Researcher: The target is an EthD family reductase from Actinomycetota: MIKTVTLLARRPDLTSEQFHDHWKNVHAPLVLAMSRVRRYVQCRPLVVPGREAPCDGVAEVWYDSVEDFLATADSPEYERLLDDEKNFMGAKTQDSVFVIVEEDEILAG

The starting design is a 63-residue minibinder: MKKEEEEEKEIDKEWHIERYKNRLKFLRALLSQYESDPDSSERIIDMLKRQIERIEKLLKKLQ

This is the structural model for those sequences.
């Protein structure tokens, strides 16, 4: 099982509320349309005074394998997902962190 | 109306070009990683090469 991790930047003309509403209610169904996605988590940074968050959101997406990720990334469903990004993501998301990882679960729970 | 639609198509095209360039950078790096490991799956390497070629062709058409 593998996971992709993406740091999202909101489109500058959107409020944080507008960004998160679109992400959860409009964008998430597009992720769920990709049949090889096994788990999807949207992380919202907590506000910490004096410490600016490096992003407006973190997306975690699980697949069974690298092959499943690559097949998904080459699908029409993924193209619809990418097309929606311009509706709520800022250009900085294109330059931000994206990684594919394997997890070592040290403690379940 | 028609001018506004053409402007929106051009903005969408530029967004997709940049997205494809970033996907290409990522796929090329991943391919290099897999090719450097003698135990890597040949099927994954083949998939990466096919996707890279497809994106390169798409970029040529858009640019």

Where do they meet?

Modeller: Mostly along the target's helices. Binder helix 1 lies against target Glu79, Leu82, Glu85, Lys86 and Gln94, and its Phe26 reaches target Phe69, Phe98 and Ile100. Binder helix 2 covers target Val66, Glu67, Leu70 and Asp74. All structures and binding effects here come from computation, not experiment. Each variant is compared with the parent, the best design so far.

Researcher: What does E18F do to binding?

Modeller: Predicted binding is essentially unchanged, so the parent stays. Binder Glu18, in helix 1, rests on target Gln94 near the like-charged Asp95. Phenylalanine removes that charge but finds no new partner.

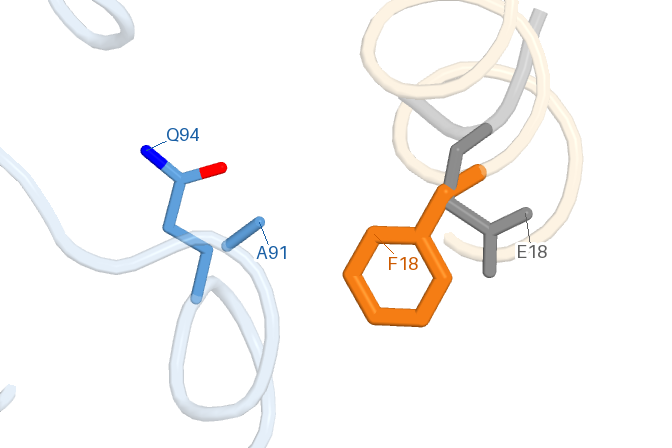
E18F beside target Ala91 and Gln94, with the old side chain gray, the new one orange and target residues blue. Dashes in these pictures mark polar contacts in a single prediction; the discussion ignores those that don't recur across predictions.

Researcher: What's the binding outcome of H16R?

Modeller: A predicted improvement, and this becomes the parent. Binder His16 only grazes target Asp83. The longer, positive arginine forms salt bridges with target Glu79 and Asp83 and lies against Leu82, which probably explains the gain. Binder Trp15 also adds contacts, while Arg23 leaves target Leu82.

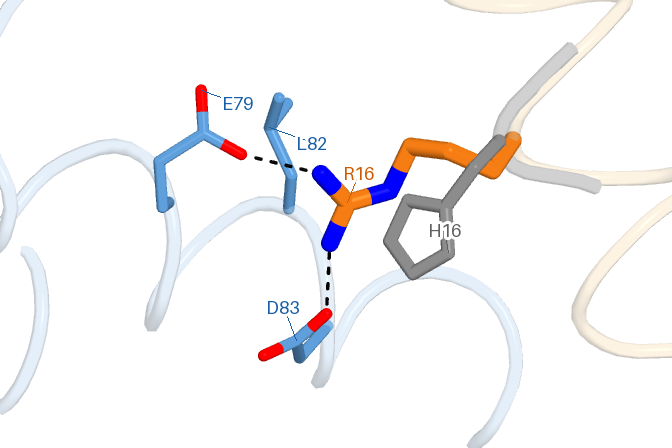
H16R with target Glu79, Leu82 and Asp83.

Researcher: True or false: N22H/M47V/L48I would outperform the parent.

Modeller: False, it is predicted to underperform. Binder His22 adds a hydrogen bond to target Asp95, and Ile48 keeps touching target Leu70. But Val47 gives up methionine's reach to target Glu67 and Ala71, and binder Ile44 loses Val66. Thinner packing along helix 2 may be the cost.

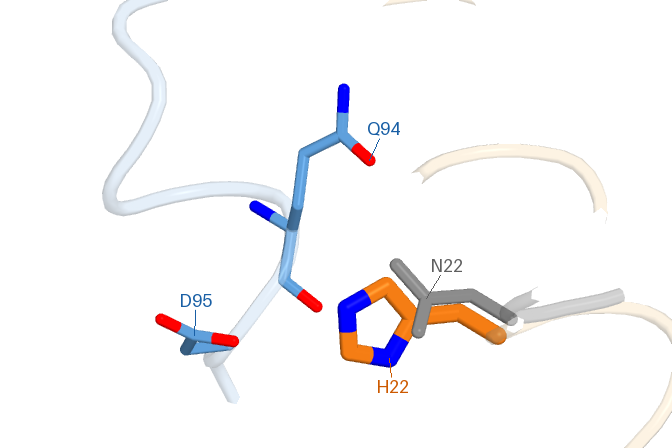
N22H with target Gln94 and Asp95.

Researcher: Is R16N/L27W/R43K neutral for binding?

Modeller: No, the models make it strongly detrimental. Binder Asn16 loses both of arginine's salt bridges, and Lys43 touches target Glu67 without the former bridge. Trp27 gains contact with target Phe69, Leu70 and Ala73, apparently too little to offset the lost charge pairs.

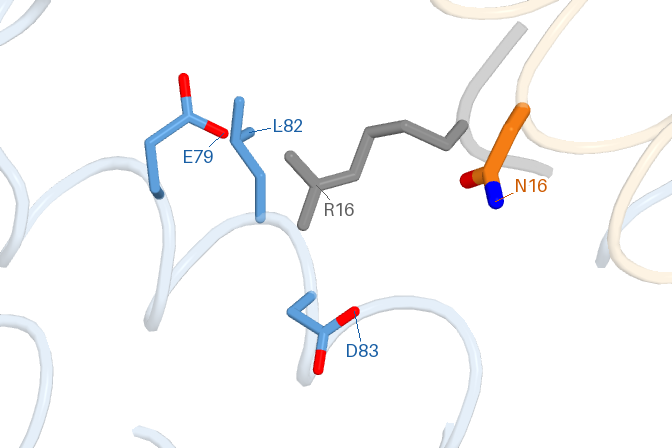
R16N with target Glu79, Leu82 and Asp83.

Researcher: Could E18Q/Y20N/Q51K boost binding?

Modeller: No, expected binding falls sharply. Binder Gln18 still touches target Gln94, but Asn20 loses tyrosine's hydrogen bond to Glu79. Lys51 trades a hydrogen bond to the target's Leu70 backbone for a salt bridge with Asp74. Binder Trp15 and Arg19 also lose hydrogen bonds, so no single cause stands out.

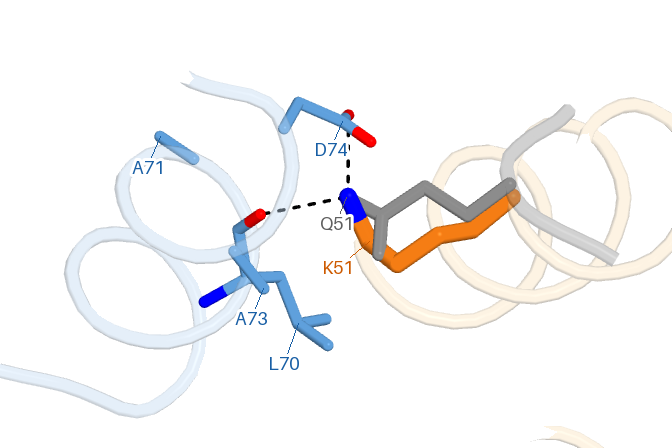
Q51K with target Leu70, Ala71, Ala73 and Asp74.

Researcher: How does L58K compare with the parent?

Modeller: It is predicted to match it and is not kept. Binder Leu58, in helix 2, has no lasting target contact, whereas lysine forms a salt bridge with target Glu79. That acid already pairs with binder Arg16 and Arg54, so another partner may add little.

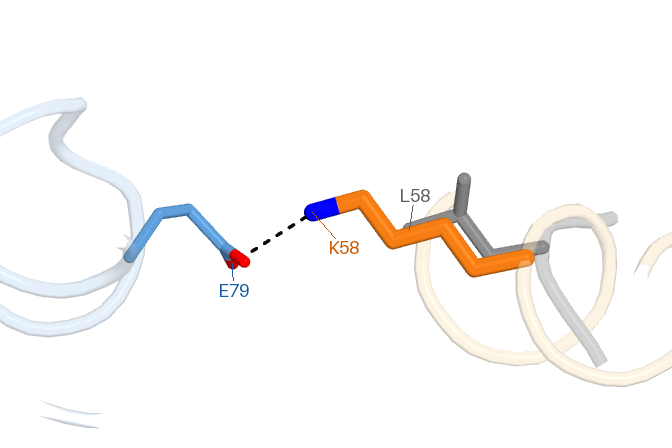
L58K with target Glu79.

Researcher: What consequence does D12N/R19A/Y34Q have?

Modeller: Computed binding becomes weaker. Binder Ala19 loses arginine's salt bridge to target Glu85, its hydrogen bond to Tyr78 and its packing against Leu82 and Gln94. Asn12 cannot form a salt bridge with target Lys86, and Gln34 loses a faint contact with Val66. Any of these could contribute.

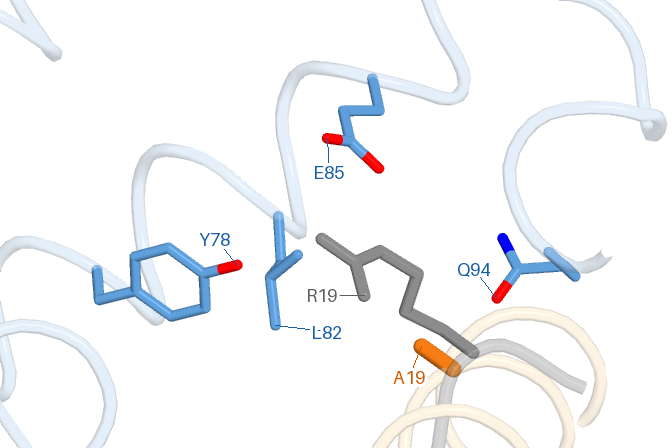
R19A with target Tyr78, Leu82, Glu85 and Gln94.

Researcher: And the outcome of Y34I alone?

Modeller: A predicted reduction. Binder Tyr34, in helix 1, only brushes target Val66, and isoleucine makes no stable contact. So small a difference hardly explains the result.

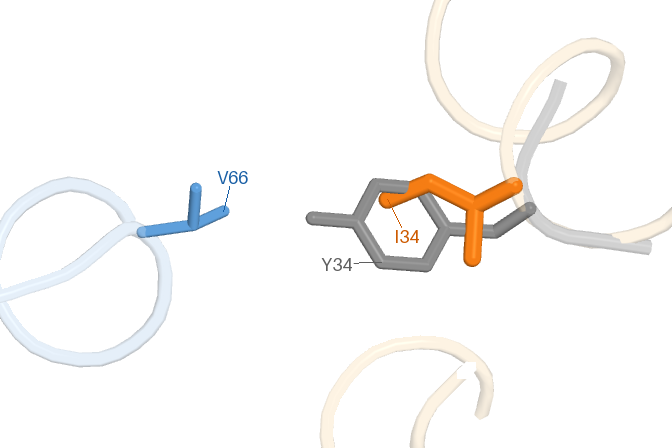
Y34I with target Val66.

Researcher: True or false: E18Q/R23V/I44H would beat the parent.

Modeller: False, it is predicted to fall far behind, with no reliable placement on the target. In the parent, binder Glu18 touches target Gln94, Arg23 hydrogen-bonds to the Ala73 backbone, and Ile44 rests on Val66. Valine cannot make that bond and histidine is more polar than isoleucine, but the new contacts are unknown.

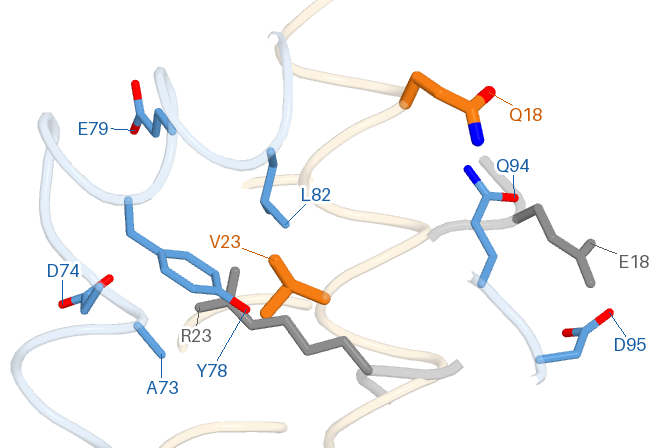
R23V and E18Q with target Ala73, Asp74, Tyr78, Glu79, Leu82, Gln94 and Asp95.

Researcher: Is R19Y/Y20L/M47A a neutral change?

Modeller: No, it is highly detrimental in the predictions, and the binding geometry becomes uncertain. It removes the charge that pairs binder Arg19 with target Glu85, the Tyr20 hydroxyl that meets target Glu79, and most of the Met47 side chain covering target Leu70. Both helices plausibly suffer.

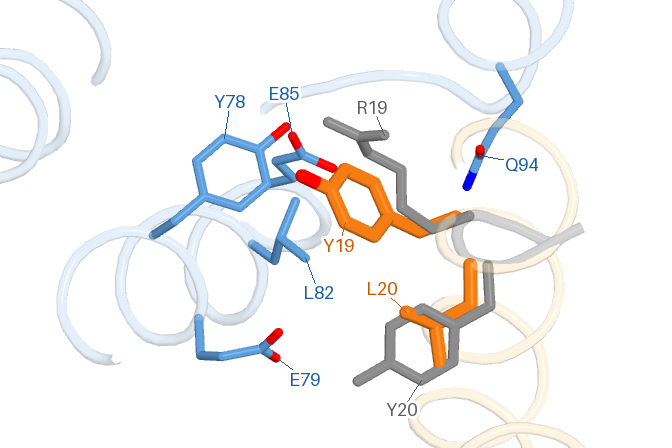
R19Y and Y20L, laid onto the parent's pose, with target Tyr78, Glu79, Leu82, Glu85 and Gln94.

Researcher: Could W15T/R19M/R43S strengthen binding?

Modeller: No, modelled binding drops steeply. Binder Trp15 spreads across target Glu85, Lys86, Met89, Gly90, Ala91 and Gln94, while Arg19 and Arg43 pair with target Glu85 and Glu67. None of the replacements holds a contact, so a broad ring and two charge pairs go together.

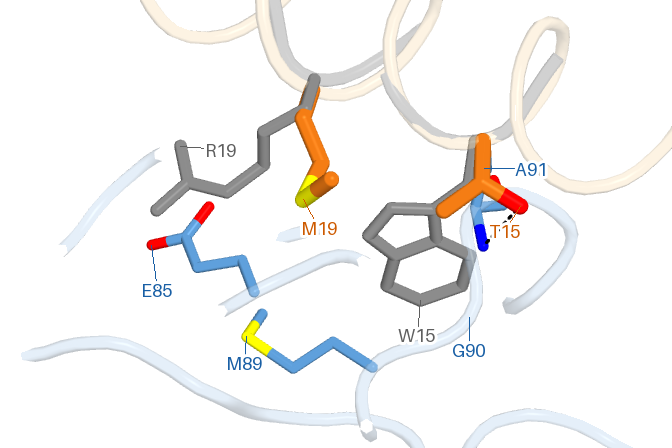
W15T and R19M, with the parent laid onto the new pose, beside target Glu85, Met89, Gly90 and Ala91.

Researcher: Evaluate R23Q/Q51N/R54K against the parent.

Modeller: It is predicted to outperform it, and all three edits carry forward. Binder Gln23 loses the hydrogen bond to target Ala73 and only skims the surface. Asn51 keeps the bond to the target's Leu70 backbone, with less packing. Lys54 drops target Glu79 but keeps the salt bridge to Asp74 and adds a bond to its backbone. Shorter side chains may fit better here, though the contacts do not clearly explain the gain.

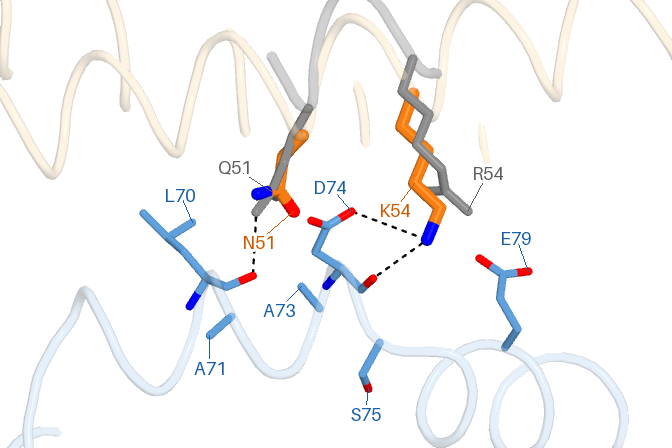
Q51N and R54K with target Leu70, Ala71, Ala73, Asp74, Ser75 and Glu79.

Researcher: What does W15F/L30F/I55T do to binding?

Modeller: Predicted binding becomes stronger, making this the parent. Binder Phe15 covers less than tryptophan but retains target Glu85, Lys86 and Met89. Phe30 reaches target Val66 and Ile100, which leucine did not, and position 55 stays off the interface. The added hydrophobic packing is a plausible reason, but no variant isolates it.

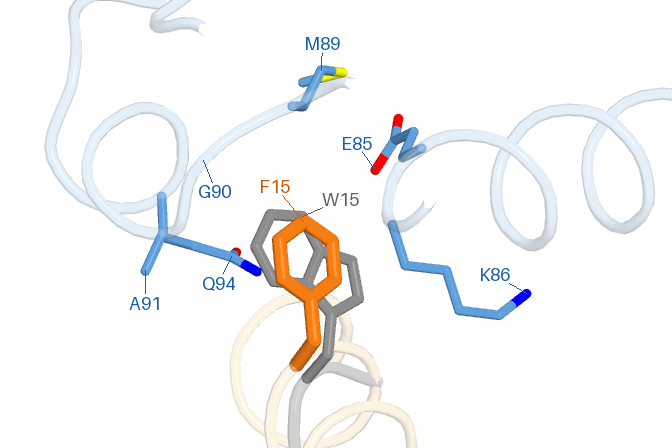
W15F with target Glu85, Lys86, Met89, Gly90, Ala91 and Gln94.

Researcher: What's the outcome of R16Y/Y20A/F26S?

Modeller: A large predicted reduction, with no trustworthy bound arrangement. The edits remove binder Arg16's charge and Tyr20's hydrogen bond, both directed at target Glu79. They also put a small polar serine where Phe26 meets the target's hydrophobic Phe69, Phe98 and Ile100, probably a poor match.

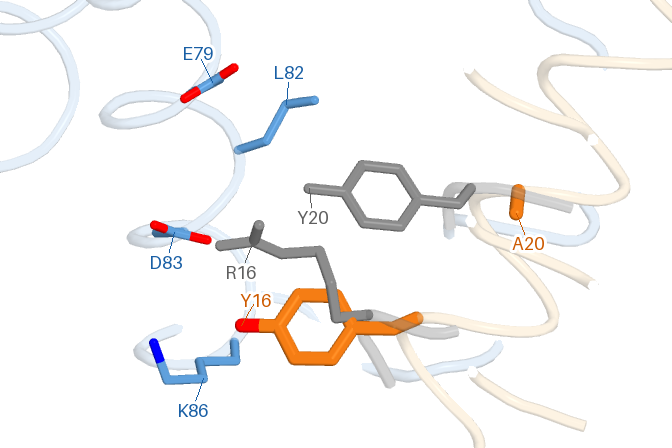
R16Y and Y20A with target Glu79, Leu82, Asp83 and Lys86.

Researcher: True or false: D12Y/R19H/M47W would outperform the parent.

Modeller: False, it is expected to do far worse, and its docking is unresolved. Histidine lacks the reach and dependable charge that binder Arg19 offers target Glu85. Bulky rings replacing Asp12, beside target Lys86, and Met47, over target Leu70, might also crowd the interface.

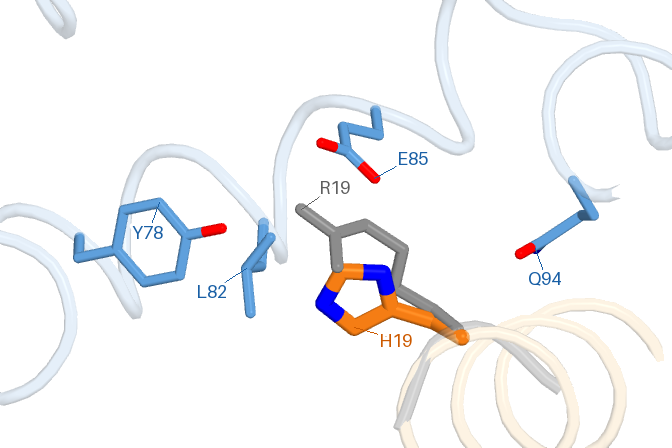
R19H, laid onto the parent's pose, with target Tyr78, Leu82, Glu85 and Gln94.

Researcher: Is R16I/E18A/R50W neutral?

Modeller: No, it is predicted to be very damaging. Binder Ile16 touches target Lys86 instead of bridging Glu79 and Asp83, and Ala18 scarcely reaches Gln94. Trp50 gains packing and a hydrogen bond at target Asp74, where arginine was marginal, but this seemingly cannot offset the losses on helix 1.

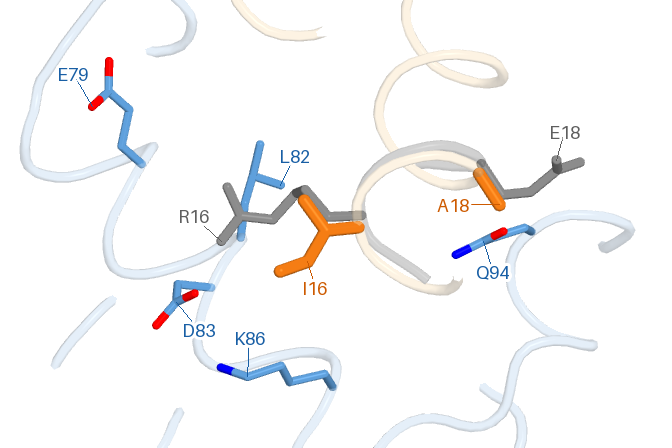
R16I and E18A with target Glu79, Leu82, Asp83, Lys86 and Gln94.

Researcher: Could D12E/Y20E/L58V boost binding?

Modeller: No, predicted binding stays level, and the parent remains. Binder Glu12 still touches target Lys86, and Val58 loses only a glancing contact. Glu20 swaps a hydrogen bond for a like charge near target Glu79, and salt bridges to target Asp83 and Asp74 disappear. Extra packing by binder Phe15 and Arg50 may compensate, but the tie is not well explained.

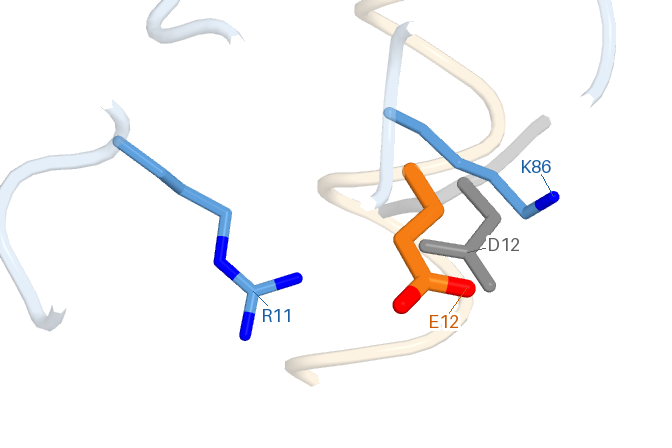
D12E with target Arg11 and Lys86.

Researcher: How does Y20N/Q23W/I44Y compare with the parent?

Modeller: It is predicted to fare much worse, with no dependable model of the complex. Binder Tyr20, which bonds to target Glu79, is shortened. Large rings replace Gln23, near target Ala73, Tyr78 and Leu82, and Ile44, against target Val66 and Glu67. Crowding is possible but unconfirmed.

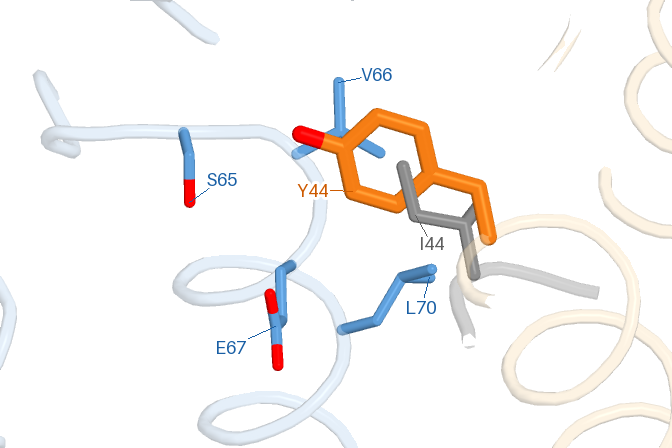
I44Y with target Ser65, Val66, Glu67 and Leu70.

Researcher: What consequence does R16G/Y34L/R50N have?

Modeller: Computed binding becomes far weaker. Binder Gly16 loses all of arginine's contacts and may destabilize helix 1. Leu34 and Asn50 lose light touches on target Val66 and Asp74. Binder Phe26 and Phe30 also slip from target Phe69 and Ile100, suggesting the disturbance spreads along the helix.

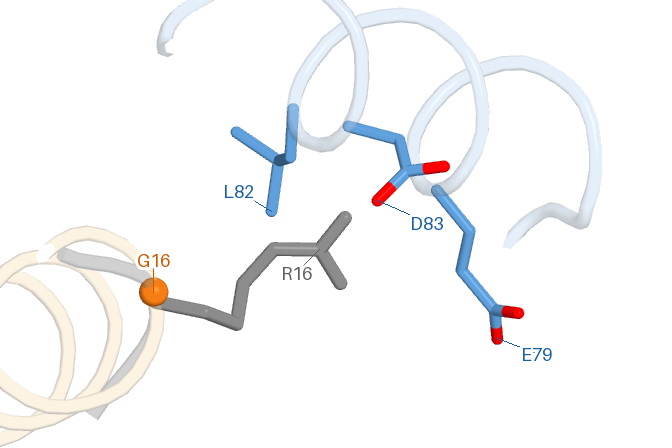
R16G with target Glu79, Leu82 and Asp83.

Researcher: Which design comes out best overall?

Modeller: The one carrying W15F/H16R/R23Q/L30F/Q51N/R54K/I55T. It is predicted to bind far better than the start, with a confidently modelled interface. Its sequence is: MKKEEEEEKEIDKEFRIERYKNQLKFLRAFLSQYESDPDSSERIIDMLKRNIEKTEKLLKKLQ

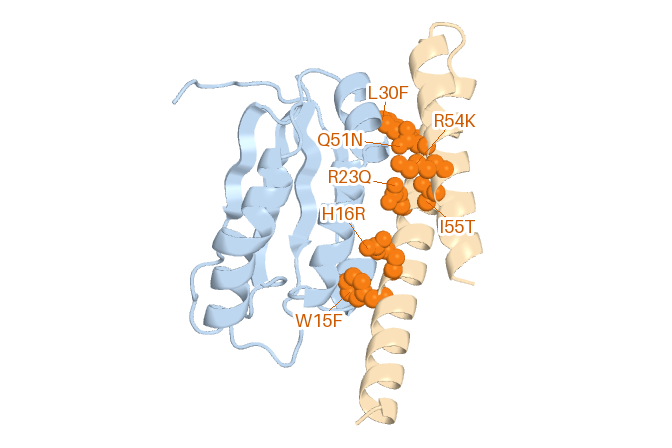
The final complex, with the target pale blue, the binder pale orange and side chains that differ from the start as orange spheres.

Researcher: So what does this target want from a binder?

Modeller: The predictions favor positive side chains facing its acids: binder Arg16 at target Glu79 and Asp83, Arg19 at Glu85, Arg43 at Glu67 and Lys54 at Asp74. Only Arg16 has its benefit shown by a single edit.

They also favor hydrophobic cover. That means an aromatic ring at binder position 15 near target Met89, Phe26 and Phe30 on the patch formed by target Val66, Phe69, Phe98 and Ile100, and binder Ile44, Met47 and Leu48 over target Val66 and Leu70. Binder Asn22 and Asn51 add hydrogen bonds to the target backbone at Gln94 and Leu70.

They disfavor replacing binder Tyr34 with isoleucine and, judging from combined edits, replacing Arg16 or Arg19, shrinking Met47, or putting bulky rings at positions 23, 44 and 47. Binder positions 18 and 58 look tolerant, but a ring at the former or an extra salt bridge at the latter brings no predicted gain.